Shaping a minibinder for a Chitinophaga antioxidant protein

A tyrosine projects from one of the target's helices, offering its ring for packing and its hydroxyl for hydrogen bonding. It belongs to an alkyl hydroperoxide reductase subunit C/thiol specific antioxidant domain-containing protein from Chitinophaga, here paired with a helical minibinder of 94 residues.

Target sequence: MSNNINRYADFFPEYELEYVKKSFKDRTPVSPLHAGDRLPSFNINRKNIIATSDILKSVNGVQPVEQLLDRPLVLVFHSIHWNGYGEKLLEDLKDIYADIRVMGGQLLLVTAEEKKYFDYATASLQLPFASIWDQQFQIARKAGNYSPSDPIWDRLSGVNEDVPTPAVYVLTPSLKIAYSSVDLYMEQSLNKRDVLSAVYDASHQDSHGIAI

Starting binder: SEEKARRMKEFLESVLEQIIELMKQGMREARSPAERRTYEAILNIATTLLIYVKAADTLEELQEFMAKLHQIVELVRENAENPRVRELLREIVR

The two are predicted to dock like this:
């Protein structure tokens, strides 16, 4: 029994373990969108919904996001691979979620992980807001905070998986970016006051006439 | 099969938990801010992989995570300056 311990060598003797370094012939750096820009439309696929709340209550199959918006949207990117930064972000969002709704907004979390890993990592947080899996980073690519030829690990030593750069947006229903915070080096905290202020302002200057 | 997956999962969890504790010890004993940051970076990577391992339920997932564990072990070997950390790693991966 004691000689039946799992040794490290028992699991690797049959494999030649190689670090596969992918070469990108064309390099496109991340080019995040900022306040004043318009986010390209993206689809929400029911199959990628992790948690239903707010915006996602009535999603049927595949729908363009703007068909679900009648008020400002706080759009937040997330990854488990951000570790403590990601955990702090989720806690901060939970802390202000009710205020976001009072200010006239909604919230959608776009996470890099599929449901089972996300649910395991966040089970103790009891998050109240909608979340979706950004399969193949389609939404992050449109926001400009992910590029396969500019992986995040080139900028950060504690993140060794190719996941999107942290970003928080406040969108009008027409997808105009009223507020942006892009944190290339994971050095910032969520600016709760600025997010809430942007939601309030967008709700009181919504798509009618001025949001061009 | 299922027994191989269960054995592999238990192994991954055990080694990752030991590496996490080793990196915490390395941070406490670090002789420079740069050394401390190195252990902290590896701690973060190992902690994240442990989340995936705990949530995994297929042999295919676990085999992928075995390769990632090996990469973490090599990161420690390549970057740990503290001889005690290096010695303890050898015991973990014996």
């Amino acid at each position: 029994m004691s000689n039946n311990i799992n040794r490290y060598a028992d699991f690797f003797p049959e494999y030649e373990l190689e670090y596969v370094k992918k070469s990108f012939k064309d390099r496109t750096p991340v080019s995040p969108l900022h306040a004043g820009d318009r986010l390209p439309s993206f689809n929400i696929n029911r199959k990628n919904i992790i948690a239903t709340s707010d915006i996602l209550k009535s999603v049927n199959g595949v729908q363009p996001v703007e068909q679900l918006l009648d008020r400002p949207l706080v759009l937040v990117f997330h990854s488990i691979h951000w570790n403590g930064y990601g955990e702090k972000l989720l806690e901060d969002l939970k802390d202000i979620y009710a205020d976001i709704r009072v200010m006239g907004g909604q919230l959608l979390l776009v996470t890099a992980e599929e449901k089972k890993y996300f649910d395991y990592a966040t089970a103790s947080l009891q998050l109240p807001f909608a979340s979706i899996w950004d399969q193949q980073f389609q939404i992050a690519r449109k926001a400009g905070n992910y590029s396969p030829s500019d992986p995040i690990w080139d900028r950060l030593s504690g993140v060794n998986e190719d996941v999107p750069t942290p970003a928080v947006y406040v969108l009008t229903p027409s997808l105009k970016i009223a507020y942006s915070s892009v944190d290339l080096y994971m050095e910032q905290s969520l600016n709760k006051r600025d997010v809430l202020s942007a939601v309030y302002d967008a709700s009181h200057q919504d798509s009618h006439g001025i949001a061009i | 099969s299922e027994e191989k997956a269960r054995r592999m999962k238990e192994f991954l969890e055990s080694v990752l938990e030991q590496i996490i504790e080793l990196m915490k010890q390395g941070m406490r004993e670090a002789r420079s801010p740069a050394e401390r940051r190195t252990y902290e970076a590896i701690l973060n990577i190992a902690t994240t992989l442990l989340i995936y391992v705990k949530a995994a339920d297929t042999l295919e997932e676990l085999q992928e995570f075995m390769a990632k564990l090996h990469q973490i072990v090599e990161l420690v070997r390549e970057n740990a300056e503290n001889p005690r950390v290096r010695e303890l790693l050898r015991e973990i991966v014996r």

All structures and outcomes here come from computation, and none reflects a measured affinity. Each candidate makes changes to the working design, meaning the best binder so far.

1. What does K68T/H70Y do to the starting design? Result: the modelled interface deteriorates sharply. In the binder's third helix, Lys68 forms a salt bridge with target Glu161, while His70 hydrogen-bonds to target Tyr8 and rests against Phe12 and Leu17. The candidate cannot be placed reliably on the target, and either change could be responsible.

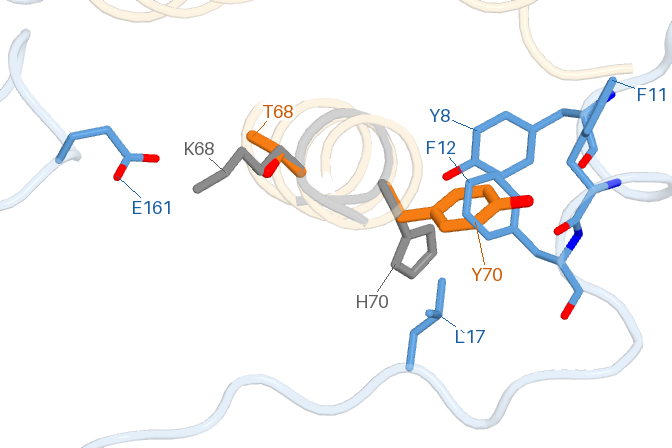
K68T/H70Y is overlaid on the earlier pose near target Tyr8, Phe12, Leu17 and Glu161, with old side chains gray, new ones orange and target residues blue. Only one of the repeated predictions is pictured each time, with dashes for its possible hydrogen bonds; the text follows the consensus of the predictions, so the two can differ.

2. How does L62F/L75Q fare? Result: the modelled interface improves, and this becomes the working design. Neither original leucine, both in the binder's third helix, touches the target consistently. Nor does the new Phe62, and Gln75 only grazes target Asn160, so the contacts leave the gain unexplained.

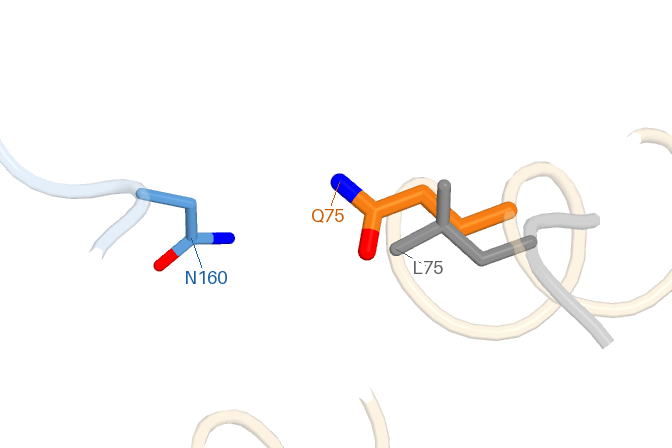
L75Q is shown beside target Asn160.

3. What happens when Y52F removes a hydroxyl? Result: the modelled interface improves, and the change is kept. In the binder's second helix, Tyr52 lies against target Ile80, His81 and Tyr117 and hydrogen-bonds to His81. Phenylalanine gives up that bond but keeps those neighbours and adds target Glu113, while binder Ile51 now reaches target Ile80. Ring packing seems to matter more here than the hydrogen bond.

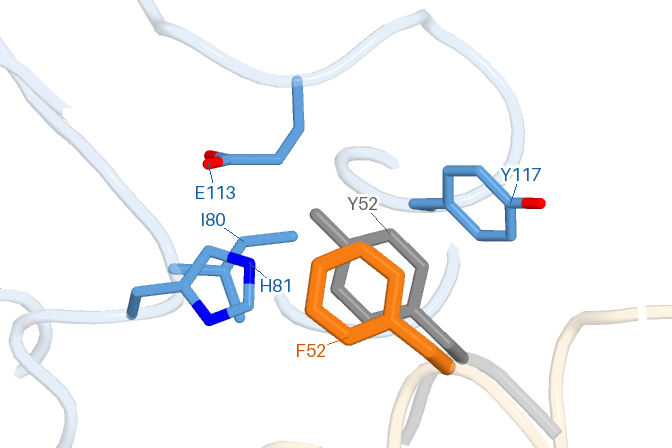
Y52F is shown among target Ile80, His81, Glu113 and Tyr117.

4. What comes of A41L/F52Y? Result: a large deterioration in the modelled interface. Leu41, in the binder's second helix, extends alanine's contact with target Ser157 to Gly158. The restored binder Tyr52 loses touch with target Ile80 and Glu113. Undoing the previous gain probably explains part of the drop, though the bulkier leucine may contribute.

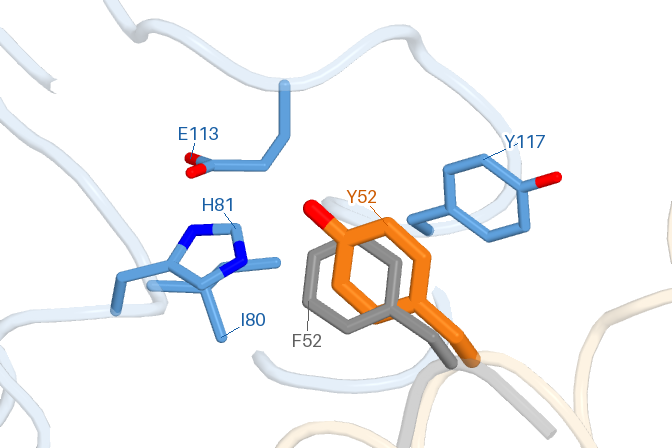
F52Y appears with target Ile80, His81, Glu113 and Tyr117.

5. Where does F52S/E61G lead? Result: the modelled interface deteriorates severely, leaving no dependable pose. Serine removes the ring at binder position 52. Glycine removes the third helix's salt bridge to target Lys116 and hydrogen bond to Tyr117, and may loosen that helix too. Their effects cannot be separated.

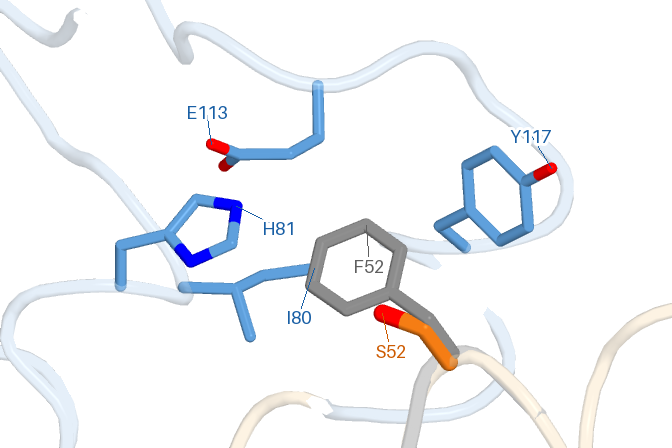
F52S is laid onto the earlier pose beside target Ile80, His81, Glu113 and Tyr117.

6. What is the effect of Q71I/L89V? Result: the modelled interface improves, and both changes join the working design. Gln71, in the binder's third helix, has no lasting target contact, whereas isoleucine packs against target Tyr19 and Lys21. Binder Gln75 also gains a hydrogen bond to target Asn160. Position 89, in the fourth helix, makes no consistent contact either way. The new nonpolar packing is a plausible cause, although neither change is tested alone.

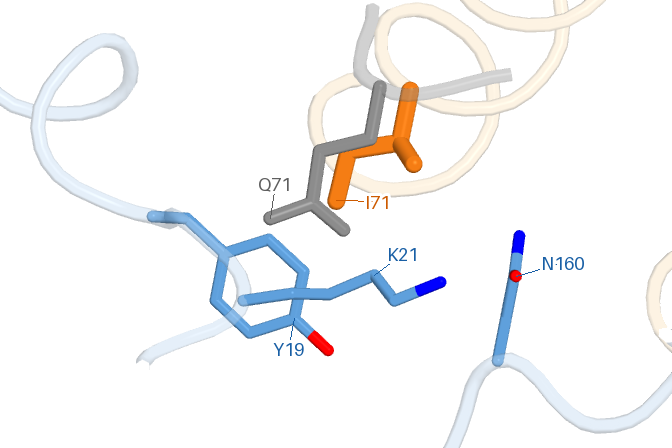
Q71I is shown with target Tyr19, Lys21 and Asn160.

7. Does lengthening an acidic side chain with D57E matter? Result: the modelled interface is essentially unchanged, so aspartate stays. Asp57, in a binder loop, forms a salt bridge with target Lys116, which glutamate only brushes. Binder Ala67 also loses contact with target Tyr19. This bridge may be dispensable, perhaps because binder Glu61 pairs with the same lysine.

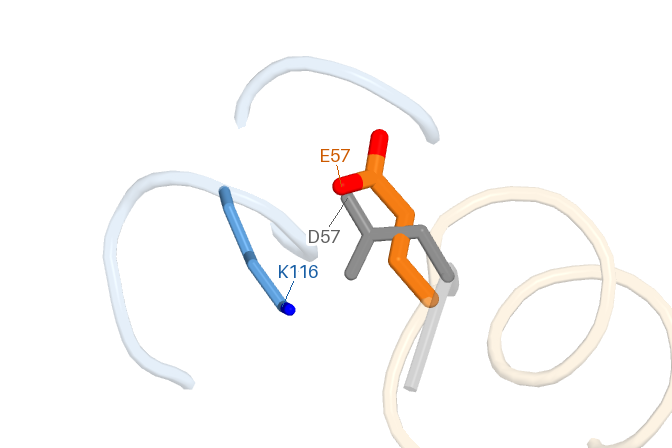
D57E appears next to target Lys116.

8. How about A56Y in the same loop? Result: the modelled interface deteriorates greatly. Binder Ala56 sits at the very edge of target Lys116 and Tyr117, and the tyrosine candidate has no trustworthy placement. There may be too little room for a large ring, or the loop may change shape.

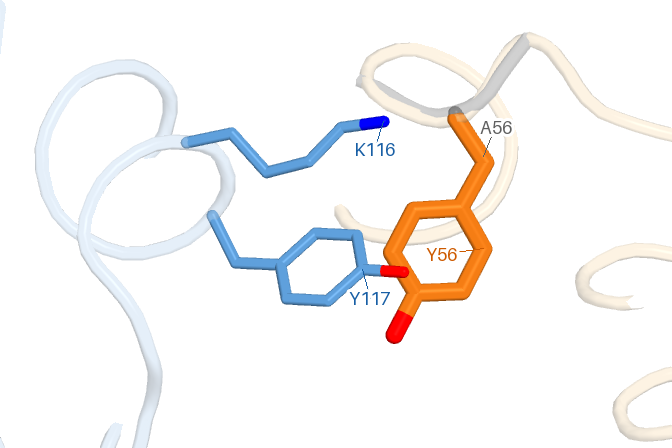
A56Y is superimposed on the earlier pose near target Lys116 and Tyr117.

9. What follows from N44Y? Result: the modelled interface deteriorates. At this spot in the binder's second helix, both side chains touch target Asn83. Elsewhere, binder Gln63 gains contact with target Tyr15, but binder Ala67 leaves target Tyr19 and binder Gln75 loses its hydrogen bond to target Asn160. The larger ring may shift how the binder sits.

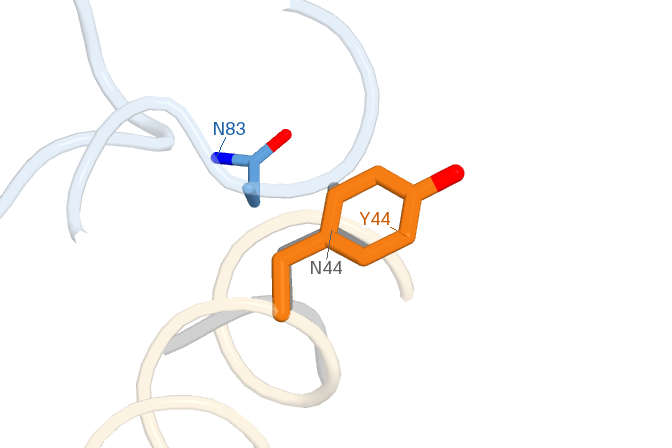
N44Y is shown alongside target Asn83.

10. How does I45Y/K54I compare? Result: the modelled interface deteriorates steeply. Both changes lie in the binder's second helix. Ile45 rests on the target loop at Gly158 and Asn160, while tyrosine leaves Gly158 and hydrogen-bonds to target Glu161. Binder Ile54 contacts target Tyr120, as lysine does. The ring may fit the loop poorly despite its new bond, but the lost lysine could also matter.

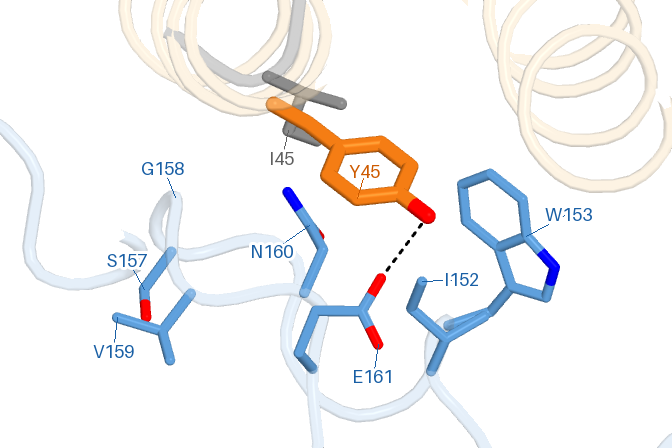
I45Y appears with target Trp153, Gly158, Asn160 and Glu161.

11. What does T48D/M66F bring? Result: a major deterioration of the modelled interface. Thr48, in the binder's second helix, packs against target Ile80 and His81. Aspartate hydrogen-bonds to His81 but loses Ile80 and puts a negative charge near target Glu161. In the third helix, binder Phe66 keeps methionine's contacts with target Phe11 and Phe12 and adds Tyr8. Packing against target Asn83 and the hydrogen bond to Asn160 both disappear. Charge repulsion is a reasonable suspect, though it is not isolated.

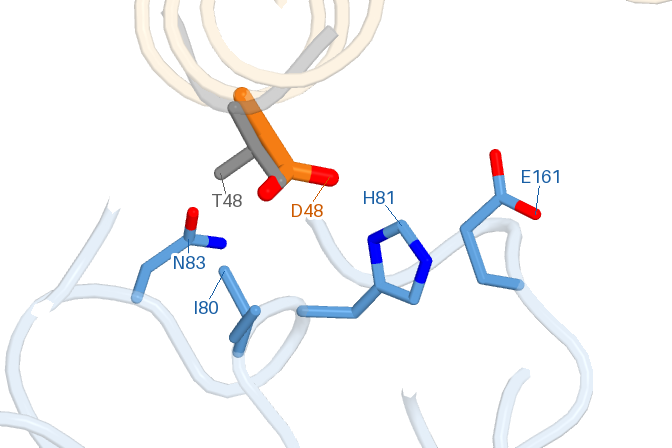
T48D is shown with target Ile80, His81, Asn83 and Glu161.

12. What happens with I51M/F65K? Result: the modelled interface deteriorates substantially. In the binder's second helix, Met51 keeps isoleucine's contacts with target Tyr120 and Ala121. In the third, binder Lys65 replaces aromatic packing against target Tyr117 with a hydrogen bond, and binder Gln75 loses its bond to target Asn160. Trading a ring for a charge may be costly, but the more flexible methionine could share responsibility.

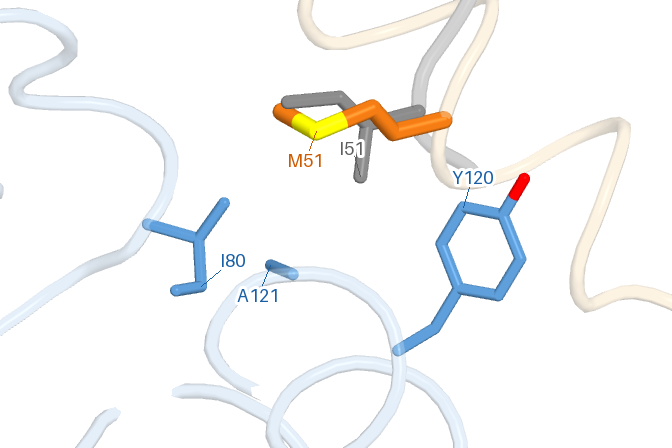
I51M appears beside target Ile80, Tyr120 and Ala121.

13. How do the altered charges of R7E/I45K play out? Result: the modelled interface deteriorates. Arg7, in the binder's first helix, only skims target Asn6, while glutamate lies against target Phe11. Binder Lys45 preserves contact with target Gly158 and Asn160 and adds hydrogen bonds to Asn160 and the Ser157 backbone. These contacts do not account for the decline.

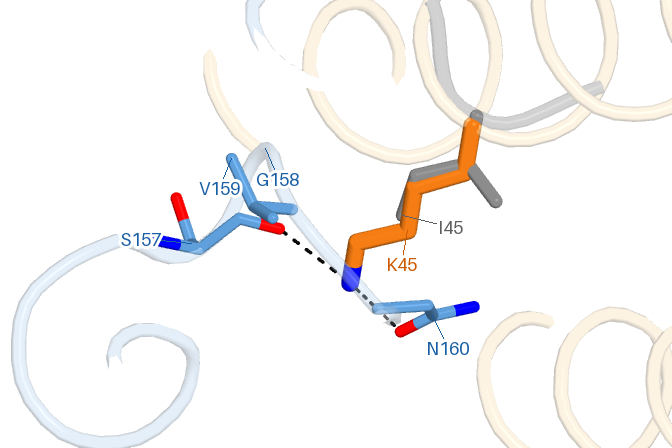
I45K is shown against target Ser157, Gly158, Val159 and Asn160.

14. What does K68I do on its own? Result: the modelled interface deteriorates drastically, and no reliable pose emerges. Binder Lys68 both packs against target Glu161 and pairs with its charge. Isoleucine offers nonpolar surface but cannot make a salt bridge, which suggests that the pairing matters.

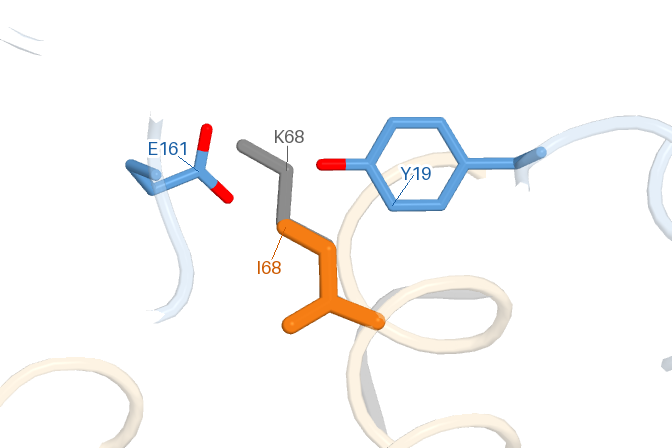
K68I is overlaid on the earlier pose near target Tyr19 and Glu161.

15. And what of the polar change K68N? Result: again the modelled interface deteriorates sharply, with the binder's placement uncertain. Asparagine can form hydrogen bonds, but it is short and neutral. Like threonine and isoleucine before it, it lacks the reach and positive charge that target Glu161 appears to favor.

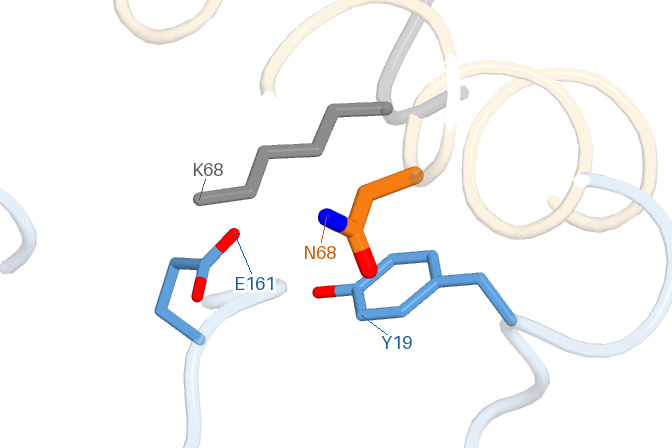
K68N is laid onto the earlier pose with target Tyr19 and Glu161.

16. How does F11K/I45L turn out? Result: the modelled interface deteriorates. Phe11, in the binder's first helix, nestles against target Arg7, Tyr8 and Phe11. Lysine keeps these neighbours and hydrogen-bonds to the backbone of target Asn6, while binder Leu45 retains target Asn160 but loses Gly158. Binder Arg7 gains contact with target Phe11, but binder Val73 leaves target Tyr8 and binder Gln75 loses its hydrogen bond. Either change could be disturbing the fit.

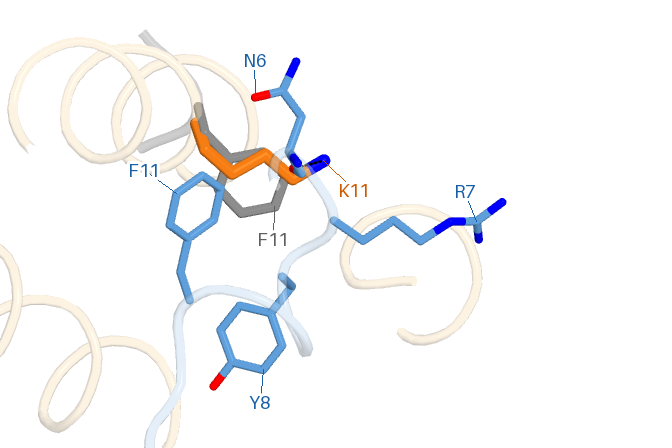
F11K appears among target Asn6, Arg7, Tyr8 and Phe11.

The best design overall is candidate 6, which carries Y52F/L62F/Q71I/L75Q/L89V. Its interface is predicted with confidence and improves greatly on the starting one.

Final binder: SEEKARRMKEFLESVLEQIIELMKQGMREARSPAERRTYEAILNIATTLLIFVKAADTLEEFQEFMAKLHIIVEQVRENAENPRVRELVREIVR

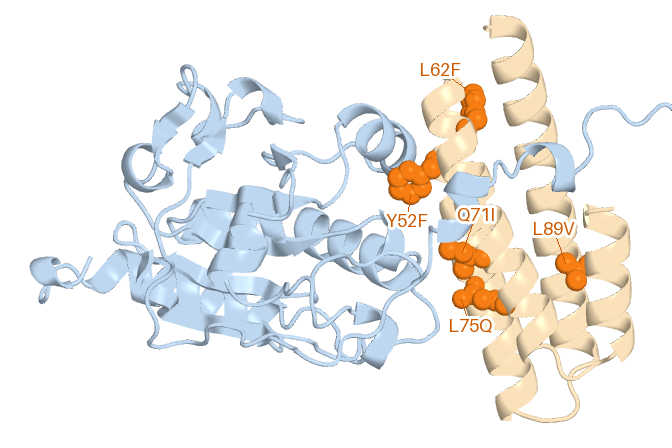
The final complex shows the target in pale blue and the binder in pale orange, with side chains that differ from the start as orange spheres.

What does this target want from a binder? The clearest predictions come from single changes. They favor phenylalanine at binder position 52, against target Ile80, His81 and Tyr117, and a long, positive lysine at 68, facing target Glu161. They also prefer the smaller binder residues Asn44 and Ala56 to tyrosine, while either acidic side chain serves at 57.

Paired changes give more tentative guidance. On the binder, the predictions favor Ile45 against the target's Gly158 loop, a neutral Thr48, aromatic Phe11 and Phe65, and nonpolar Ile71 beside target Tyr19. The best model also keeps hydrogen bonds from binder Glu61, His70 and Gln75 to target Tyr117, Tyr8 and Asn160, respectively. The predictions disfavor candidates that bring negative charge near target Glu161 or swap packed rings for polar side chains, and an extra hydrogen bond is no guarantee of a better modelled interface.